The starting design is a 70-residue minibinder that lays its sheet against a bacterial DUF4878 domain-containing protein. Its fourth strand pairs with a target strand, while its first helix and neighbouring strands add side-chain contacts. All structures and binding outcomes here are computer predictions, not measurements.

Target: MKTRGLISRQVGSYGAATVLSVLTLAVFAYSKDTGPESTVRRYHQSIIDGEISDLAKVTIGTDGAQEQLRMIVTGALRQSEGVTLGRVRQDGREAYADVVYVLPGGRGMTTLRFMVRKPNLKWKIDSEGTLRLLSRMNQFE

Starting binder: QTETIEISKEELQTIADLFRKANGEDPDARIVKATAEARKSKKGTAYYAFFILEKNGEETAWWLIKRRPQ

Computed backbone of the complex, before any changes:
């Protein structure tokens, strides 16, 4: 549940301030594991780590839509030095989460907006909805 | 499948710099907490970071993943 290595690094550097920082981040990590922010994080983490079975646990939609989105994100990740959460807007059981892909060498960044839904107890990326958002942004694809 | 590796303060600072670049250099927002770990998987090493930003007295939580190209 908690991130490994977090505590040993922080404590080994600076005493009480380091300990307080670790506790704050542990509470944040725990509280964010169930939201749309965590869903998009796990999606990207699964691709980066090569855990395809974990990918299916956080997406919905047709197999074709899921595959197409995975190919798009994989391409974005291959060209990026890092990926981070952007703005999130949640309205009930639906959310839009921006994910920012940072290009190396100051070449700028690209933002993709993910549609995330909670059809039952867990948040999942709506692959078809996300692809529709991408099509509206890029009418010449 | 994945292994967690300790990271240095210098590596954490580099990751924090990347986060600030990606989320804008908003003068009204600052990172008040940061932590990260490196995870080694069959696809290579990636850094997984979490940040708390403070803006106008409100704290919000963010994540970042940094890959090593290979």
């Amino acid at each position: 549940m908690k991130t490994r290595g977090l505590i040993s690094r922080q404590v080994g550097s600076y005493g009480a301030a380091t300990v307080l920082s670790v506790l704050t981040l542990a509470v944040f990590a725990y509280s964010k594991d169930t939201g749309p922010e965590s869903t998009v994080r796990r999606y990207h983490q699964s691709i980066i780590d090569g855990e395809i079975s974990d990918l299916a646990k956080v997406t919905i939609g047709t197999d074709g839509a899921q595959e197409q989105l995975r190919m798009i994100v994989t391409g974005a990740l291959r060209q990026s030095e890092g990926v981070t959460l952007g703005r999130v807007r949640q309205d009930g059981r639906e959310a839009y989460a921006d994910v920012v892909y940072v290009l190396p060498g100051g070449r700028g960044m690209t933002t993709l907006r993910f549609m995330v839904r909670k059809p039952n107890l867990k948040w999942k990326i709506d692959s078809e909805g996300t692809l529709r958002l991408l099509s509206r942004m890029n009418q010449f694809e | 499948q994945t292994e967690t590796i300790e990271i240095s303060k210098e590596e954490l600072q580099t990751i924090a710099d990347l986060f600030r670049k990606a989320n804008g250099e908003d003068p009204d927002a600052r990172i008040v907490k940061a932590t990260a770990e490196a995870r080694k998987s069959k696809k290579g090493t990636a850094y997984y970071a979490f940040f708390i930003l403070e803006k106008n007295g409100e704290e919000t939580a963010w994540w970042l993943i940094k890959r090593r190209p290979q």

The backbones of binder W63, I65 and R67 hydrogen-bond to target L85, V83 and E81, respectively. Replacements always name binder residues, and each round builds on the best design so far.

What happens with L18Y, T60S and R68P? Binder L18, in the first helix, rests on target E81 and V102, while T60 and R68 have no steady partners. The variant ranks far lower and is dropped. It has no reliable modelled pose, so contacts cannot explain the result, although proline may strain the backbone just beyond the paired strand.

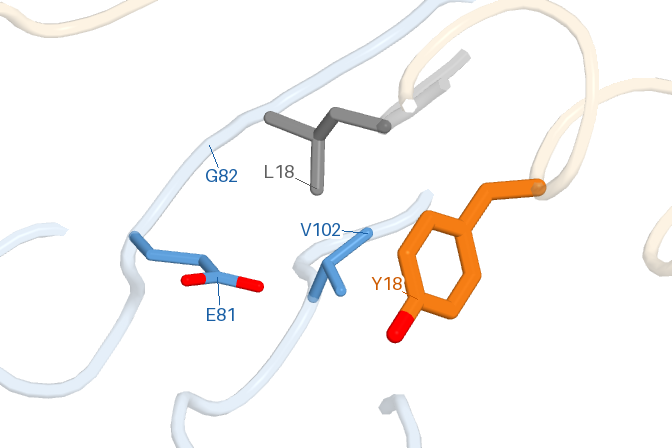
L18Y laid onto the earlier pose near target E81, G82 and V102, with the old side chain gray, the new one orange and target residues blue. Only one of the repeated predictions is pictured each time, with dashes for its possible hydrogen bonds; the text counts only contacts that most of the models share.

How do K9E, A61K and W62S fare? Binder K9 makes no steady contact, but on the fourth strand A61 meets target F28 and K32, and W62 covers target L85 and G86. The ranking hardly moves, and the starting design stays. In a shifted pose, the new lysine forms a salt bridge with target E37, perhaps offsetting the packing lost by the small serine and by binder I52.

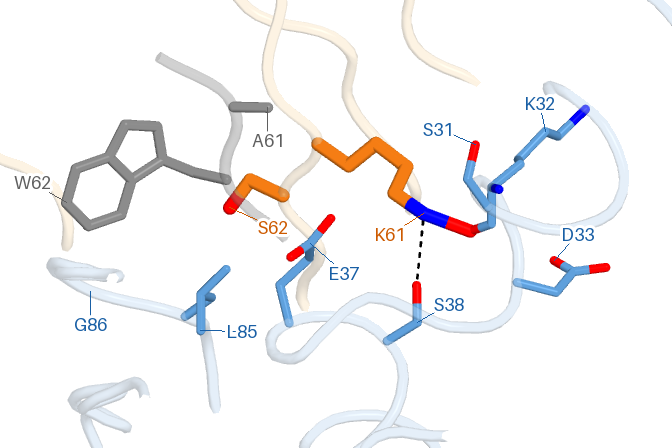
A61K and W62S near target K32, E37, L85 and G86.

What if W62S comes with E59L and R67K instead? Binder E59 has no steady partner, and R67 leans on target I48. This is a better predicted binder, and all three replacements carry forward. The pose shifts, L59 reaches target V27, and K67 keeps the strand pairing while hydrogen-bonding to the backbone of target L77 and S80. Leucine plausibly suits the nonpolar helix face, and lysine the carbonyls at a helix end, but neither is tested alone.

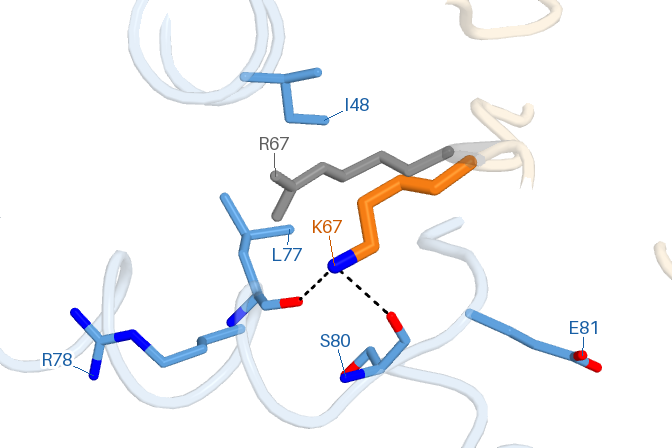
R67K among target I48, L77, R78, S80 and E81.

Do N23V, K33Q and R39I make a difference? Binder N23, in a loop, hydrogen-bonds to the backbone of target L85. On the second strand, K33 lies against target T24 and F28, and R39 grazes target Q45 and D49. The predicted effect is negligible, and nothing is kept. All three positions end up with little or no contact, suggesting that they contribute little in this pose.

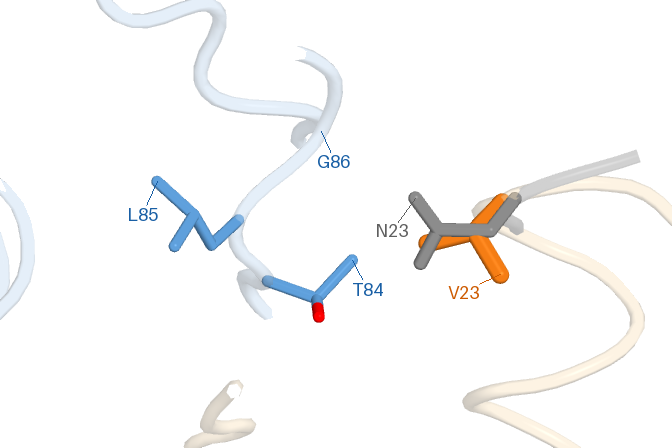
N23V beside target T84, L85 and G86.

What about N23H with A46V? The asparagine has its bond to target L85, and A46, on the third strand, only brushes target I48. The variant ranks about level and is set aside. Histidine preserves the bond and adds contact with target T84, while valine settles against target I48. Binder S41 and K43 lose their contacts around target D49, which may cancel those gains.

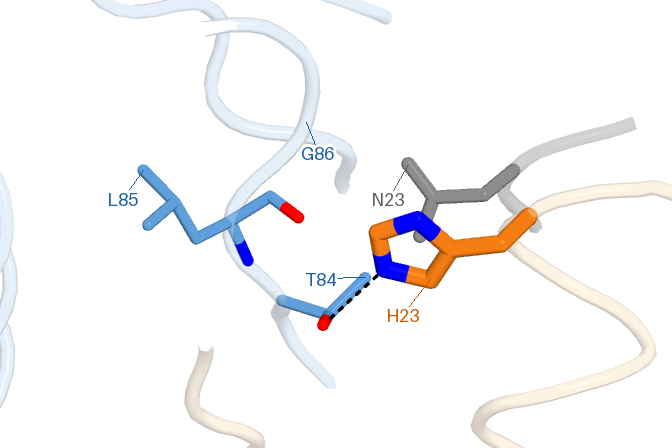
N23H beside target T84, L85 and G86.

How does L18Y do when paired with Y48M? Binder L18 now only skims target E81 and V102, while Y48, on the third strand, touches target Q45 and hydrogen-bonds to target D49. The pair ranks higher and joins the best design so far. Y18 lies against both its neighbours and hydrogen-bonds to target E81, a natural fit for a ring with a polar tip. Flexible M48 moves onto target R41. The first round's failure may therefore reflect the other replacements or the earlier pose.

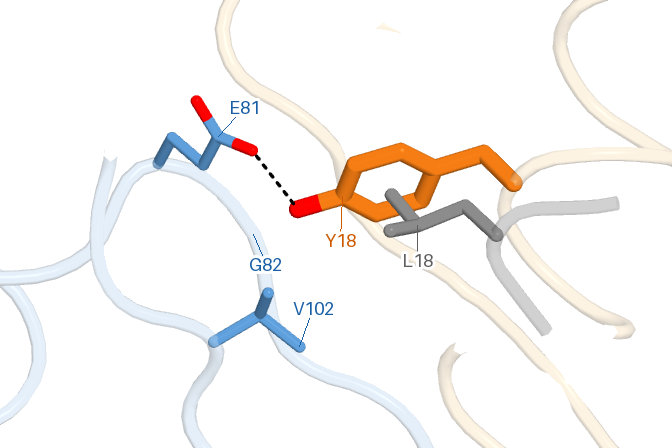
L18Y with target E81, G82 and V102.

What follows from R39S, L59V and L64M? Binder R39 now forms a salt bridge with target D49, L59 touches target L23, and L64, in the paired strand, rests on target T84. The result is a much poorer predicted binder and is discarded. Serine loses the salt bridge, but V59 reaches target L23 and V27, and M64 still meets target T84. Since R39I was tolerated, albeit in a design without that bridge, the contacts leave the cause uncertain.

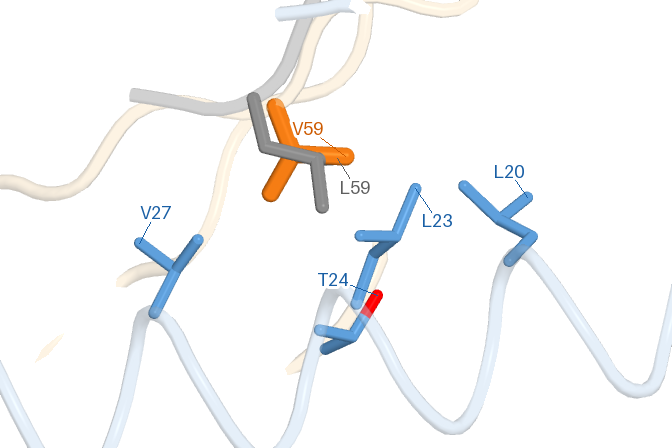
L59V facing target L20, L23, T24 and V27.

Where do F19R, K42H and L64F lead? Binder F19, in the first helix, grazes target T84, the loop residue K42 hydrogen-bonds to the backbone of target G50, and L64 sits on target T84. This combination ranks far worse and is not kept. R19 bonds to the backbone of target L85 and F64 adds target V83, but H42 loses the loop bond and binder K67 loses some contacts. Replacing two nonpolar residues may also disturb the binder's own core.

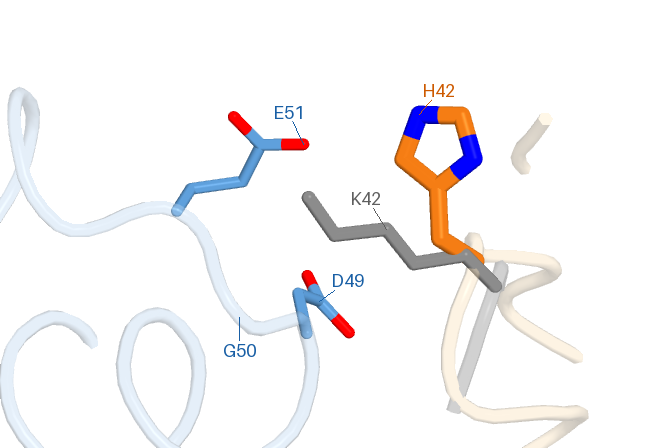
K42H near target D49, G50 and E51.

And L64F alongside Y18Q and I52S? Besides L64 on target T84 and Y18 on target E81 and V102, this alters I52, a third-strand residue touching target T24, V27 and F28. The predicted effect is strongly negative, so all three are dropped. The pose shifts and F64 spreads to target G82 and V102. Q18 retains only the hydrogen bond, and S52 has no steady contact, so lost nonpolar packing is a likely contributor.

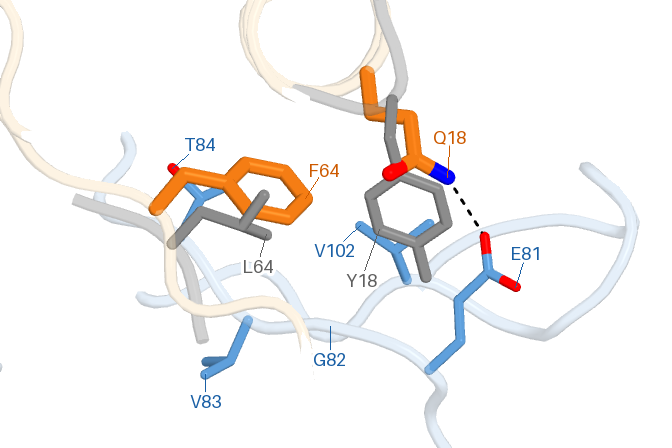
L64F and Y18Q near target E81, G82, T84 and V102.

What do T2V, E25D and F50R bring? Binder T2 brushes target D49, E25 has no steady partner, and F50, on the third strand, lies against target F28, K32 and R41. The design ranks better, and all three carry forward. R50 keeps those neighbours and hydrogen-bonds to target S31 and the backbone of target F28, despite the like charge of target R41 nearby. Its long stem and polar tip seem to suit this mixed surface. Credit is uncertain, though, as V2 also packs against target D49, while D25 stays clear.

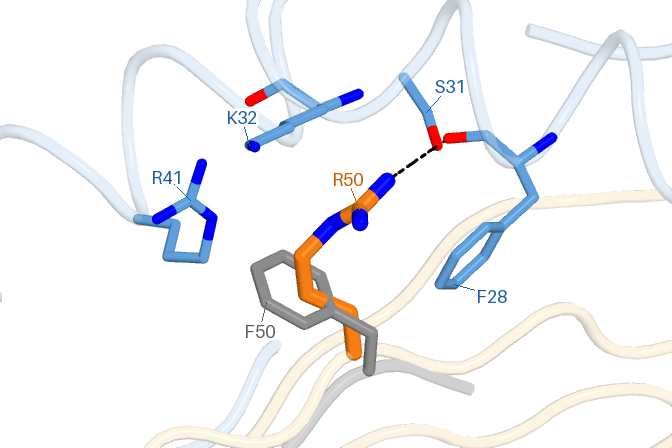
F50R among target F28, S31, K32 and R41.

How are A46L, M48F and L59I received? Binder A46 skims target I48, M48 touches target R41 and Q45, and L59 now nestles among target L20, L23, T24 and V27. The variant ranks far lower and is abandoned. The pose shifts, I59 leaves that patch, F48 keeps only target Q45, and L46 gains nothing. Isoleucine and valine both branch close to the backbone, so leucine's shape may matter at 59, although V59 did keep contact.

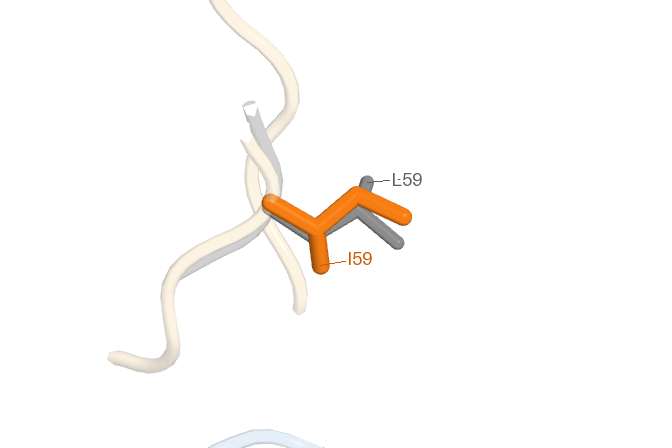
L59I with the old binder laid onto the new pose and no target residue close enough to draw.

What comes of Y18Q with K42R and T60E? Binder Y18 holds target E81 and V102, K42 touches target G50, and T60 grazes target M1. The outcome is a far poorer predicted binder, which is not adopted. In the shifted pose none of the new residues has a steady partner, and several contacts with target F28 disappear. Both Y18Q variants fare badly, suggesting that the ring helps seat the binder.

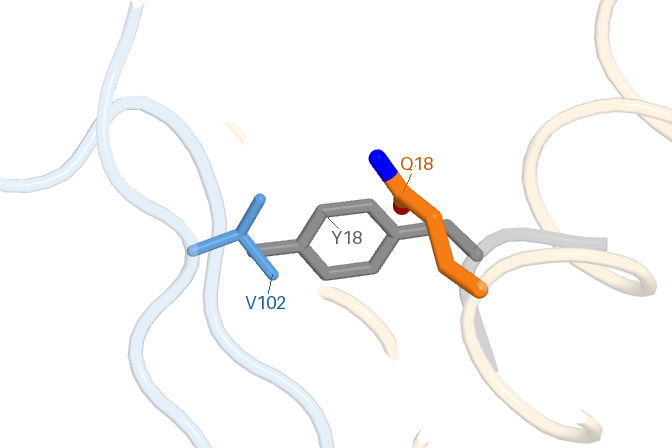
Y18Q near target V102, with the old binder laid onto the new pose.

What is the effect of K21P, L64M and I65K? Binder K21, in the first helix, brushes target M109, L64 meets target T84, and I65 sits among target H44, Q45, I48 and V83. The design ranks far worse, has no dependable pose and is dropped. Proline could break the helix, and lysine would put a charge in a largely nonpolar pocket, but both explanations are inferences.

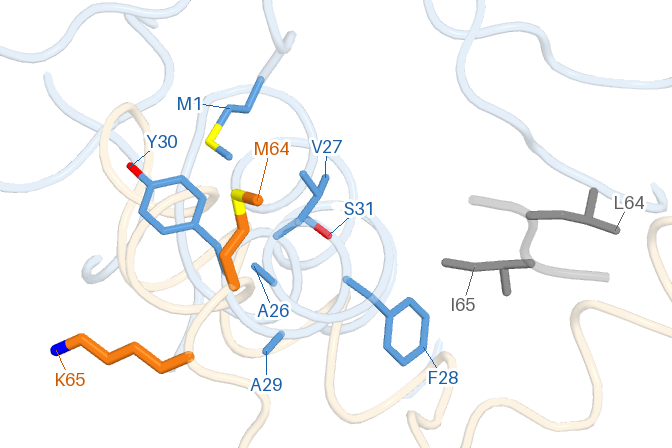
I65K and L64M laid onto the earlier pose, with target M1 and A26 through S31 drawn.

How does A61K behave with K33N and S41K? Binder A61 now skims target S31, E37 and L85, K33 rests on target T24 and F28, and the loop residue S41 touches target D49. The predicted effect is negative, so the design is unchanged. K61 and K41 bond to the backbones of target F28 and I48, respectively, but the pose shifts and binder N33 and T35 lose target F28. The new bonds apparently do not repay that rearrangement.

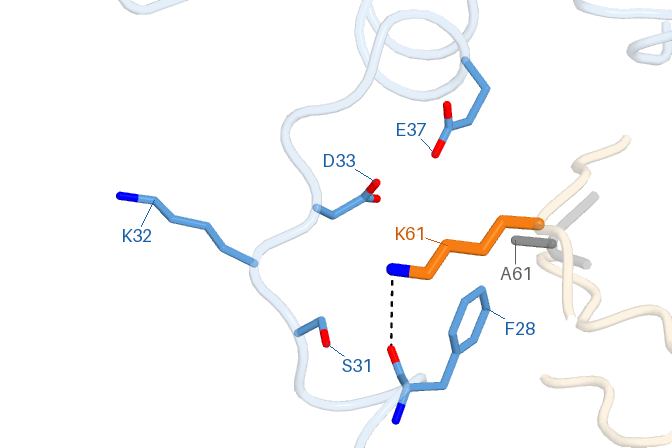
A61K near target F28, S31, K32 and E37.

Do N23Y and A61V change the picture? Binder N23 now hydrogen-bonds to target T84, and A61 has only its glancing contacts. The ranking is essentially unchanged, and neither is retained. Y23 lies on target G86 and V61 on target S31 and E37, while binder Y18 loses target V102 and R50 loses its bond to target S31. Gains and losses seem to balance.

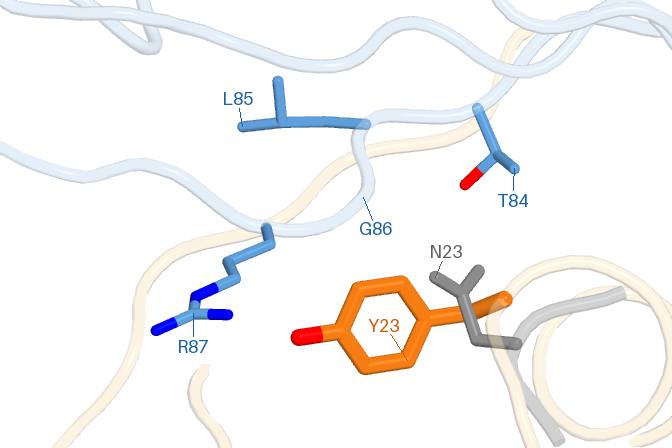
N23Y beside target T84, L85, G86 and R87.

What about Q1E, K43N and M48L? Binder Q1 grazes target E51, K43 touches target G50, and M48 spans target R41 and Q45. The predicted effect is neutral, and the variant is set aside. E1 and N43 form hydrogen bonds with target E51 and I48, respectively, while L48 keeps only target R41. Bonds from such exposed positions probably add little, because water competes for them.

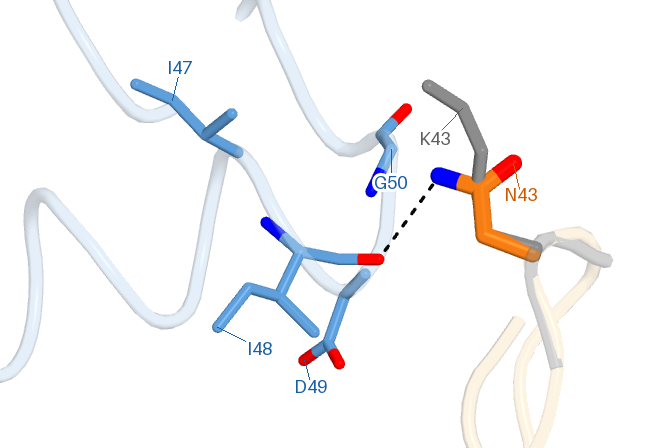
K43N near target I47, I48, D49 and G50.

The best design overall carries T2V, L18Y, E25D, Y48M, F50R, E59L, W62S and R67K. It is a far better predicted binder than the start, with a confidently modelled interface.

Final binder: QVETIEISKEELQTIADYFRKANGDDPDARIVKATAEARKSKKGTAYMARFILEKNGELTASWLIKKRPQ

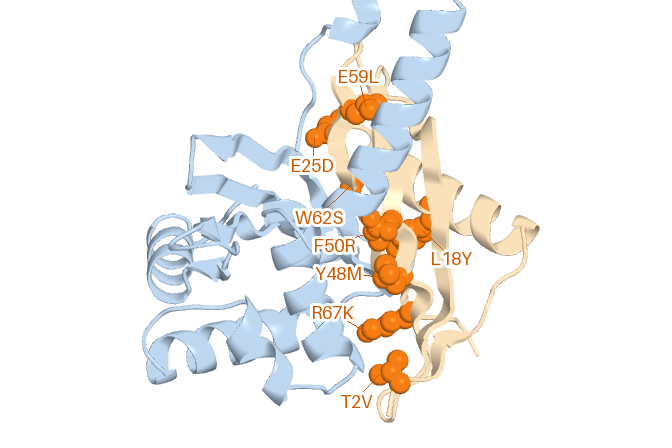
The final complex, with the target pale blue, the binder pale orange and side chains that differ from the start as orange spheres.

The predictions favor a binder that pairs with the target strand from E81 to L85. Binder W63, never varied, and I65 supply large nonpolar side chains there, and K67 bonds to the nearby target backbone. Leucine is the safest choice at binder 64, since every variant with methionine or phenylalanine there ranks far lower. Binder L59 and I52 cover the target helix from L20 to F28. Mixed surfaces appear to suit side chains that both pack and hydrogen-bond, with binder Y18 at target E81 and V102, and binder R50 at target F28 and S31. Methionine or leucine serves at binder 48, while binder 23 tolerates variety.

The predictions disfavor designs with glutamine at binder 18, serine at 52, valine or isoleucine at 59, lysine at 65, replacements at 42 or 60, or proline at 21 or 68. Each was tried with other changes, so these are cautions and not isolated effects.